Teaching a nanobody to hold a repressor: a round-by-round tutorial

The target is a repressor, or perhaps one domain of one. Repressors are proteins that turn genes down, typically by binding DNA. The binder is a nanobody, a single small antibody domain that reaches its target mostly through three loops, CDR1, CDR2 and CDR3. Both chains are numbered sequentially from their first residue.

Target sequence: MEPNILKAKIIQNGFNTRNFVKLLSESGASMNTATFYRKLNGTSEFTQTEISVIAKVLDLNPTDIMDIFFTANVS

Starting nanobody: EVQLVESGGGLVQAGGSLRLSCVASGILVSRIPMAWYRQPPGNERDWVATIALLNIVYADSVKGRFTVSRDNAKNTLYLQMNSLEPEDTATYYCWDMNNDIWGQGTLVTVSS

The site on the target is a mixed surface. Its helices supply Q12, N13, R18, N19, K22, L23, E26, S27, K56, V57 and L58, and its loops supply G14, F15, N16 and D59. A binder therefore meets greasy patches at F15 and L23, positive charge at R18, K22 and K56, negative charge at E26 and D59, and several polar side chains.

The structures here are computer models, and the effects on binding are predictions made from those modelled interfaces; nothing has been measured.

In the starting model, the binder's P33 (CDR1) rests against target G14 and F15. In CDR2, T50 touches F15, A52 sits on N13, N55 hydrogen-bonds to N13, and V57 lies against D59. In CDR3, W95 covers K22, L23 and E26, M97 reaches F15, N19 and L23, N98 hydrogen-bonds to N19, and D100 forms a salt bridge with K22. The framework adds Y37 and W102 at E26, with Y37 also bonding to S27, and W47 at K56 and V57.

Each round mutates the running best, which at first is this starting design.

What happens with A52L + V57E + M97I, two changes in CDR2 and one in CDR3?

Result: the set is predicted to be harmful, and the running best stays. Originally A52 sits on target N13, V57 on D59, and M97 on F15, N19 and L23. The model no longer places the mutated binder with confidence, so no new contacts can be read. One plausible contributor is E57, which would bring negative charge towards the negative D59, but the three mutations cannot be separated.

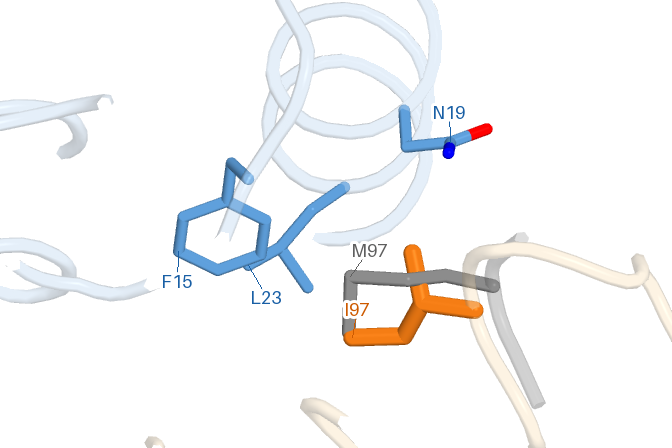
Close-up of M97I, with the old side chain gray, the new one orange and target residues F15, N19 and L23 blue. In every panel, a dashed line is a polar contact in that particular model; the description keeps to bonds found in a majority of the models.

What if only position 97 in CDR3 changes, with M97S swapping a long, greasy side chain for a short, polar one?

Result: the modelled interface deteriorates, and the mutation is not kept. M97 had been covering target F15, N19 and L23, and with S97 the model finds no dependable placement. In this version of the binder, serine is probably too small to replace the greasy contact with F15 and L23.

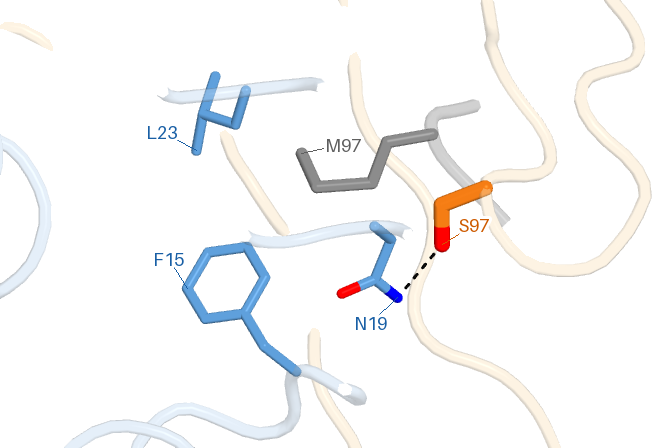
Close-up of M97S, with target residues F15, N19 and L23.

Does L28I matter, a change of shape but hardly of size or greasiness in CDR1?

Result: it is predicted to be harmless, about level with the running best, which stays as it was. Neither L28 nor I28 has a steady contact with the target. The one listed gain is elsewhere, a hydrogen bond from the backbone of the binder's M97 to target K22. A similar side chain away from the interface would be expected to change little.

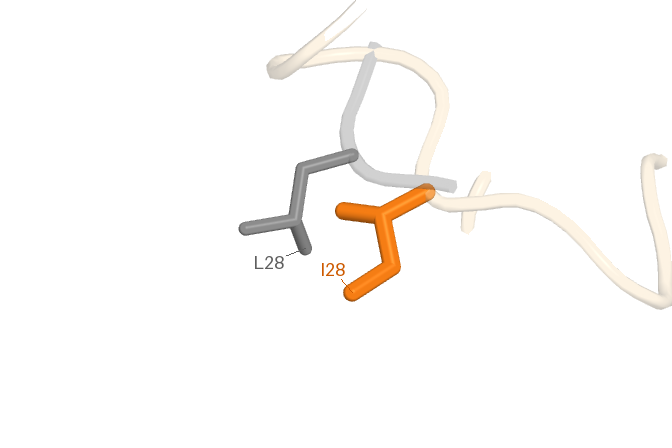
Close-up of L28I, where no target residue is close enough to be drawn.

How does CDR2 respond to A52P, which puts a rigid ring in place of a small side chain?

Result: this mutation is predicted to be harmful, so A52 remains. The alanine had rested on target N13, while the proline version yields no trustworthy arrangement. Proline restricts the backbone, which may upset the loop's shape here.

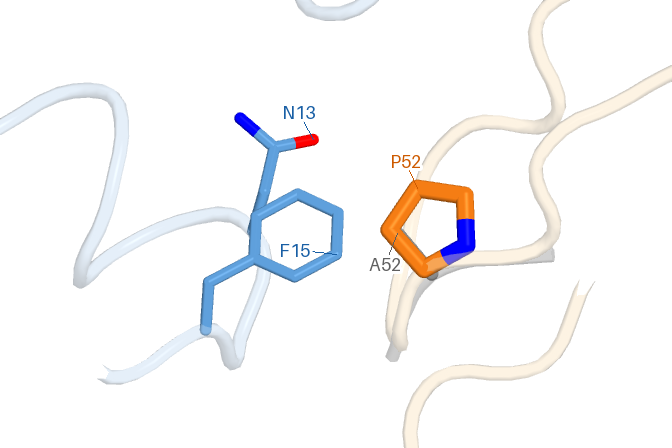
Close-up of A52P, with target residues N13 and F15.

What does P33G + L53V do, trimming one side chain in CDR1 and another in CDR2?

Result: the modelled interface deteriorates, and neither mutation is carried forward. Before, P33 lay against target G14 and F15, while L53 only grazed N13. Afterwards the model is unsure how the binder sits. Glycine has no side chain to cover F15, which may be part of the cause, though the pair does not show how much each mutation contributes.

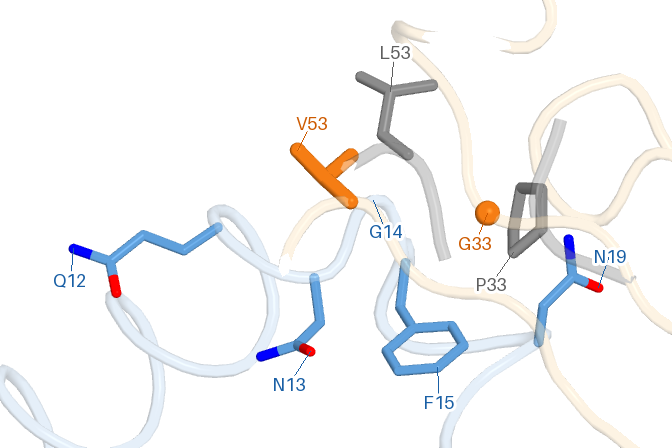
Close-up of P33G and L53V, with target residues Q12, N13, G14, F15 and N19.

Can the loops accept larger, ring-bearing side chains, as in L53H + M97Y, one in CDR2 and one in CDR3?

Result: the pair is predicted to be harmless, with no clear gain, so the running best is unchanged. H53 now lies on target N13, which L53 had only grazed. Y97 keeps F15 and N19, adds a hydrogen bond from its own backbone to N19, and gives up L23. Around them, W47 moves from K56 to L23 and E26, and Y37 bonds to E26, while V57 leaves D59 and W95 leaves L23. Gains and losses seem roughly to cancel.

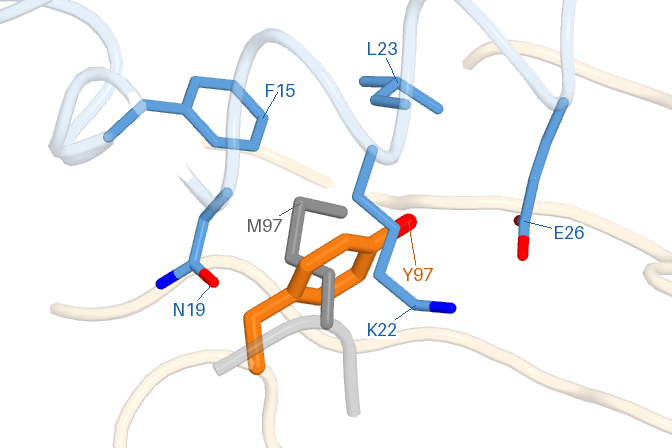
Close-up of M97Y, with target residues F15, N19, K22, L23 and E26.

What follows from V57Y + W95R + D100A, which enlarges a CDR2 side chain, puts positive charge in CDR3 and removes negative charge nearby?

Result: together they are predicted to be harmful, and none is kept. V57 had touched target D59, W95 had covered K22, L23 and E26, and D100 had paired with K22. The mutated complex has no reliable modelled pose. R95 would bring positive charge close to the positive K22, a possible source of repulsion, but the set does not isolate it.

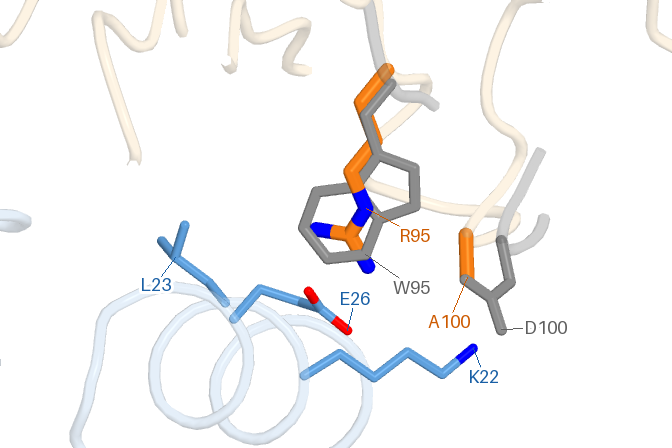
W95R and D100A laid onto the earlier design's pose, with target residues K22, L23 and E26.

Is the CDR2 asparagine replaceable by another polar side chain, as in N55H?

Result: the swap is predicted to be harmless, and the running best keeps N55. Where N55 hydrogen-bonded to target N13, the side chain of H55 bonds to the backbone of Q12 and lies against both Q12 and N13. Histidine is also polar and can form hydrogen bonds, so one polar arrangement may simply stand in for another.

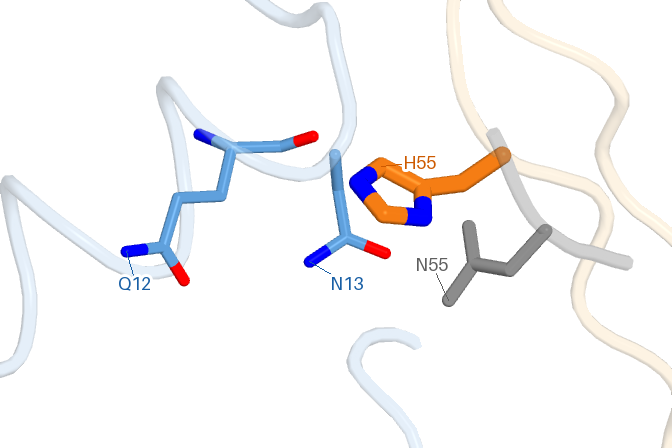
Close-up of N55H, with target residues Q12 and N13.

What does T50V do in CDR2, trading a hydroxyl group for a methyl group at nearly the same size?

Result: predicted binding stays about level, so this mutation too is harmless and is not adopted. T50 touched target F15; V50 touches F15 and L23. The binder's L53 gains a backbone-to-backbone hydrogen bond with N13 and contact with G14, while M97 loses N19. A greasier side chain suits F15 and L23, but the extra contact brings no clear predicted benefit.

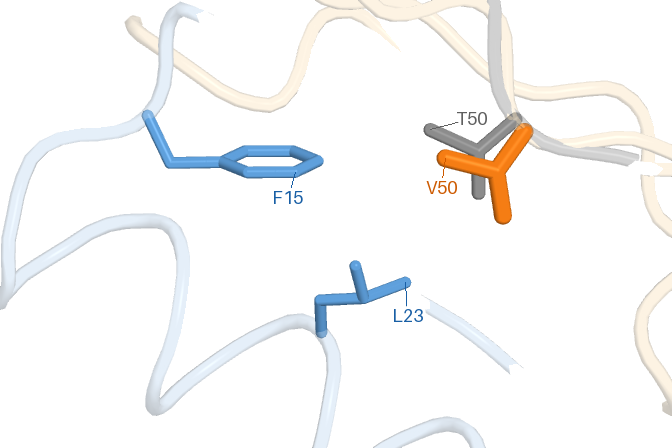
Close-up of T50V, with target residues F15 and L23.

What about P33L + N55T, with a bulkier side chain in CDR1 and a different polar one in CDR2?

Result: the modelled interface deteriorates, and the running best stands. P33 had rested on target G14 and F15, and N55 had bonded to N13; the new pair leaves the model without a clear answer. Leucine may be too large for the space beside G14 and F15, but N55T could equally be responsible.

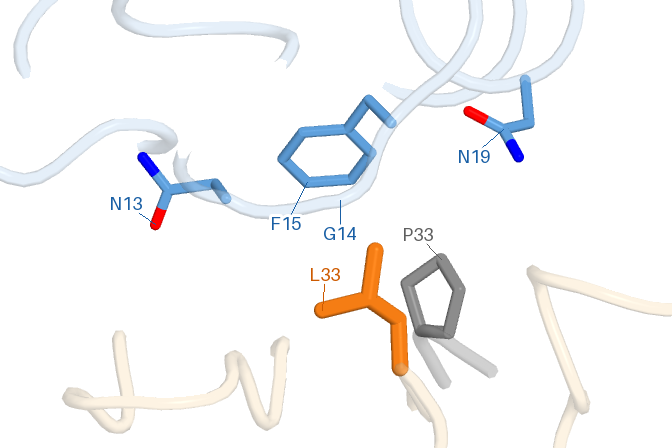
Close-up of P33L, with target residues N13, G14, F15 and N19.

Next comes T50I + D100K, more greasy bulk in CDR2 and a reversed charge in CDR3. How does it fare?

Result: the pair is predicted to be harmful and is dropped. T50 had touched target F15, and D100 had formed a salt bridge with K22. No settled binding mode emerges after the change. K100 would set positive charge near the positive K22, a likely handicap, although T50I may also contribute.

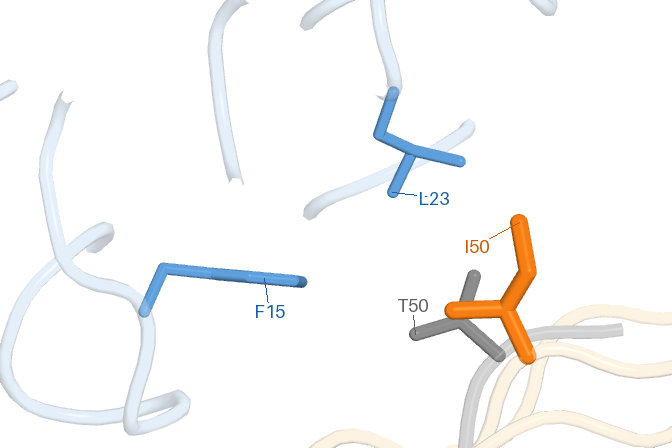
Close-up of T50I, with target residues F15 and L23.

Does position 55 in CDR2 need a polar side chain at all? N55V tests that.

Result: the mutation is predicted to be harmless, and N55 stays in the running best. The hydrogen bond to target N13 disappears, V55 lies against D59 instead, and the binder's L53 gains contact with G14. The original bond is apparently not decisive, perhaps because the new packing makes up for it.

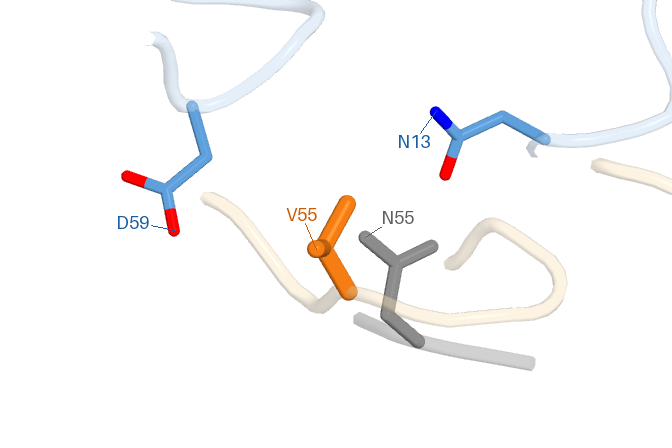
Close-up of N55V, with target residues N13 and D59.

How do two large aromatic side chains in CDR2 behave, L53Y + V57Y?

Result: the modelled interface deteriorates, and both are set aside. L53 had only grazed target N13, and V57 had lain against D59. With both tyrosines present, the predicted pose is no longer dependable. Crowding is a reasonable suspect, since tyrosine is much larger than valine or leucine, but the round cannot say which position suffers.

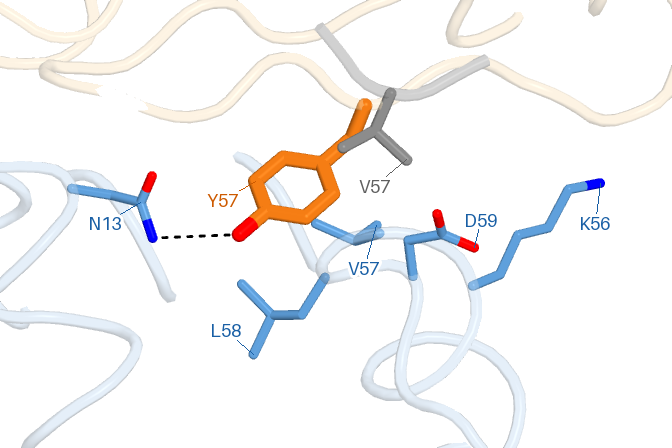
Close-up of V57Y, with target residues N13, K56, V57, L58 and D59.

What if the charged CDR3 residue becomes greasy, D100L?

Result: the mutation is predicted to be helpful, and the design with L100 becomes the running best. This is surprising on paper, because the salt bridge between D100 and target K22 is lost and L100 makes no steady contact of its own. Elsewhere Y37 gains a hydrogen bond to E26, and W47 exchanges K56 for L23 and E26. V57 loses D59, and W95 loses its packing on K22. The same W47 shift accompanied a merely harmless pair earlier, so the contacts do not fully explain the gain.

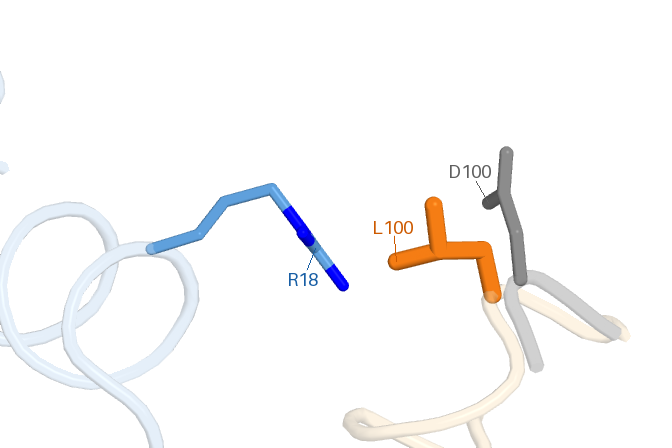
Close-up of D100L, with the old binder laid onto the new pose and target residue R18.

Starting from that L100 design, what does W95Y + L100E do in CDR3, changing one aromatic for another and restoring a negative charge?

Result: the modelled interface improves, and both mutations are carried forward. Y95 only brushes target K22, just as W95 did in the running best. E100, by contrast, forms a salt bridge with R18, where L100 had no steady contact. The binder's T50 also regains F15. Attraction between opposite charges is the likeliest reason, but W95Y arrives in the same round and may share the credit.

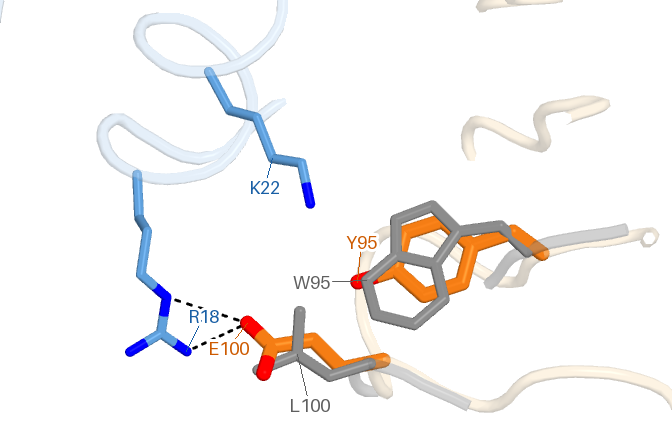
Close-up of L100E and W95Y, with target residues R18 and K22.

What does L54P do, placing proline near the tip of CDR2?

Result: it is predicted to be strongly harmful, and L54 is retained. L54 lies on target Q12 and bonds through its backbone to N13. P54 merely skims N13, and the neighboring L53 loses G14. Proline's compact ring probably cannot replace the leucine's greasy cover over Q12.

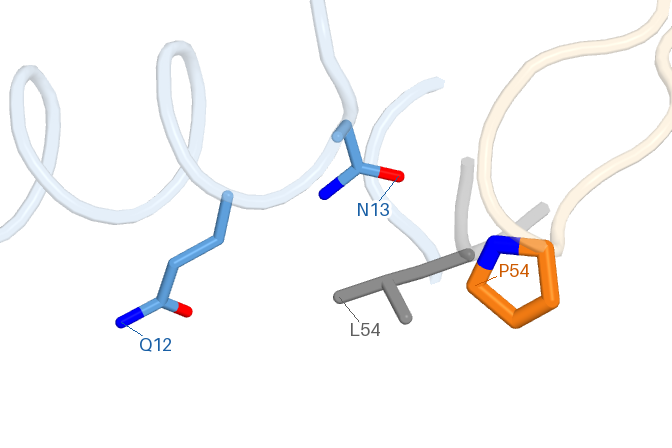
Close-up of L54P, with target residues Q12 and N13.

What happens with P33V + I56T + M97S, one change in CDR1, one in CDR2 and one in CDR3?

Result: the set is predicted to be helpful, and all three mutations join the running best. V33 keeps P33's contacts with target G14 and F15, and position 56 has no steady target contact before or after. M97 had touched F15 and N19 and bonded to N19 through its backbone. S97 keeps that bond, adds one from its side chain, and stays against N19. There are costs: T50 loses F15, L54 its backbone bond to N13, and N98 its bond to N19. Serine's small polar side chain seems to suit N19 in this context, although M97S alone was harmful in the starting design. The set does not show which mutation deserves the credit.

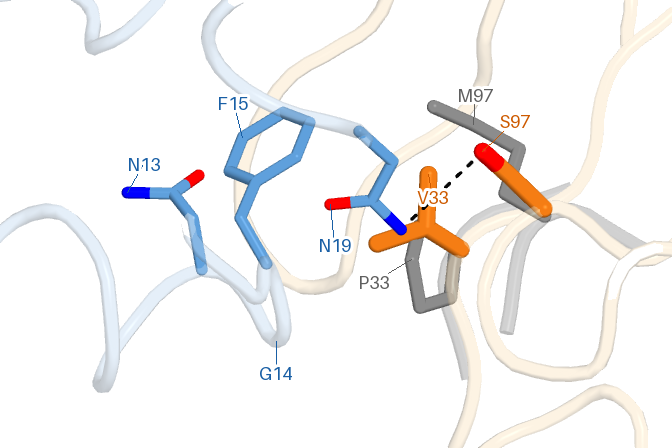
Close-up of P33V and M97S, with target residues N13, G14, F15 and N19.

That last running best is the overall best, predicted to be far better than the start. It differs by P33V, I56T, W95Y, M97S and D100E.

Final nanobody: EVQLVESGGGLVQAGGSLRLSCVASGILVSRIVMAWYRQPPGNERDWVATIALLNTVYADSVKGRFTVSRDNAKNTLYLQMNSLEPEDTATYYCYDSNNEIWGQGTLVTVSS

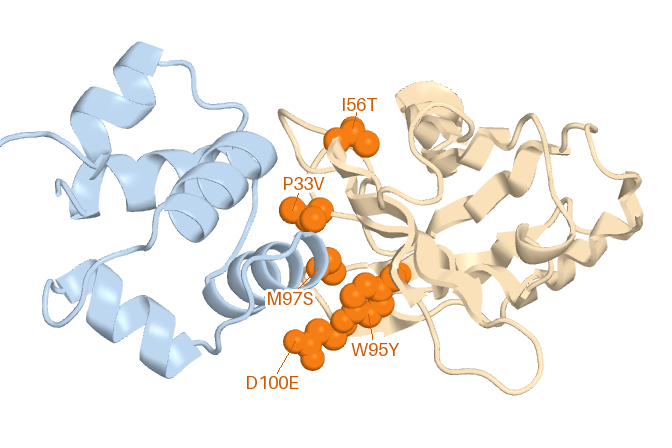
The whole final complex, with the target pale blue, the binder pale orange and the side chains that differ from the start shown as orange spheres.

What does this target want from a binder? Around target F15, G14 and N13, the predictions favor compact, greasy side chains. V33 covers G14 and F15 as P33 did, while glycine and leucine there appear only in harmful pairs. A52 fits against N13 and F15; proline is harmful by itself, and leucine is seen only in a harmful set. L54 deserves protection, since its packing on Q12 and N13 persists in the final model and proline costs a great deal. L53 helps by bonding to N13 through its backbone and touching G14.

Some places are more forgiving. Position 50 accepts threonine or valine, near L23 and F15. Position 55 accepts asparagine, histidine or valine; in the final model N55's side chain bonds to the backbone of target K56 and V57. Position 57 is best left as valine on present evidence, though glutamate and tyrosine were tried only alongside other mutations. In the framework, Y37 and W47 supply aromatic cover at E26 and L23, and neither was mutated.

In CDR3, charge and context matter most. The predictions favor a negative side chain at 100 that can reach R18, as E100 does, and the loss of the D100 bridge to K22 proved no obstacle. Positive charge facing K22 looks unwise, with the doubt that R95 and K100 were each tested in company. At position 97, serine suits N19 in the final design but not in the starting one, so a mutation that fails early may merit another trial once its surroundings change.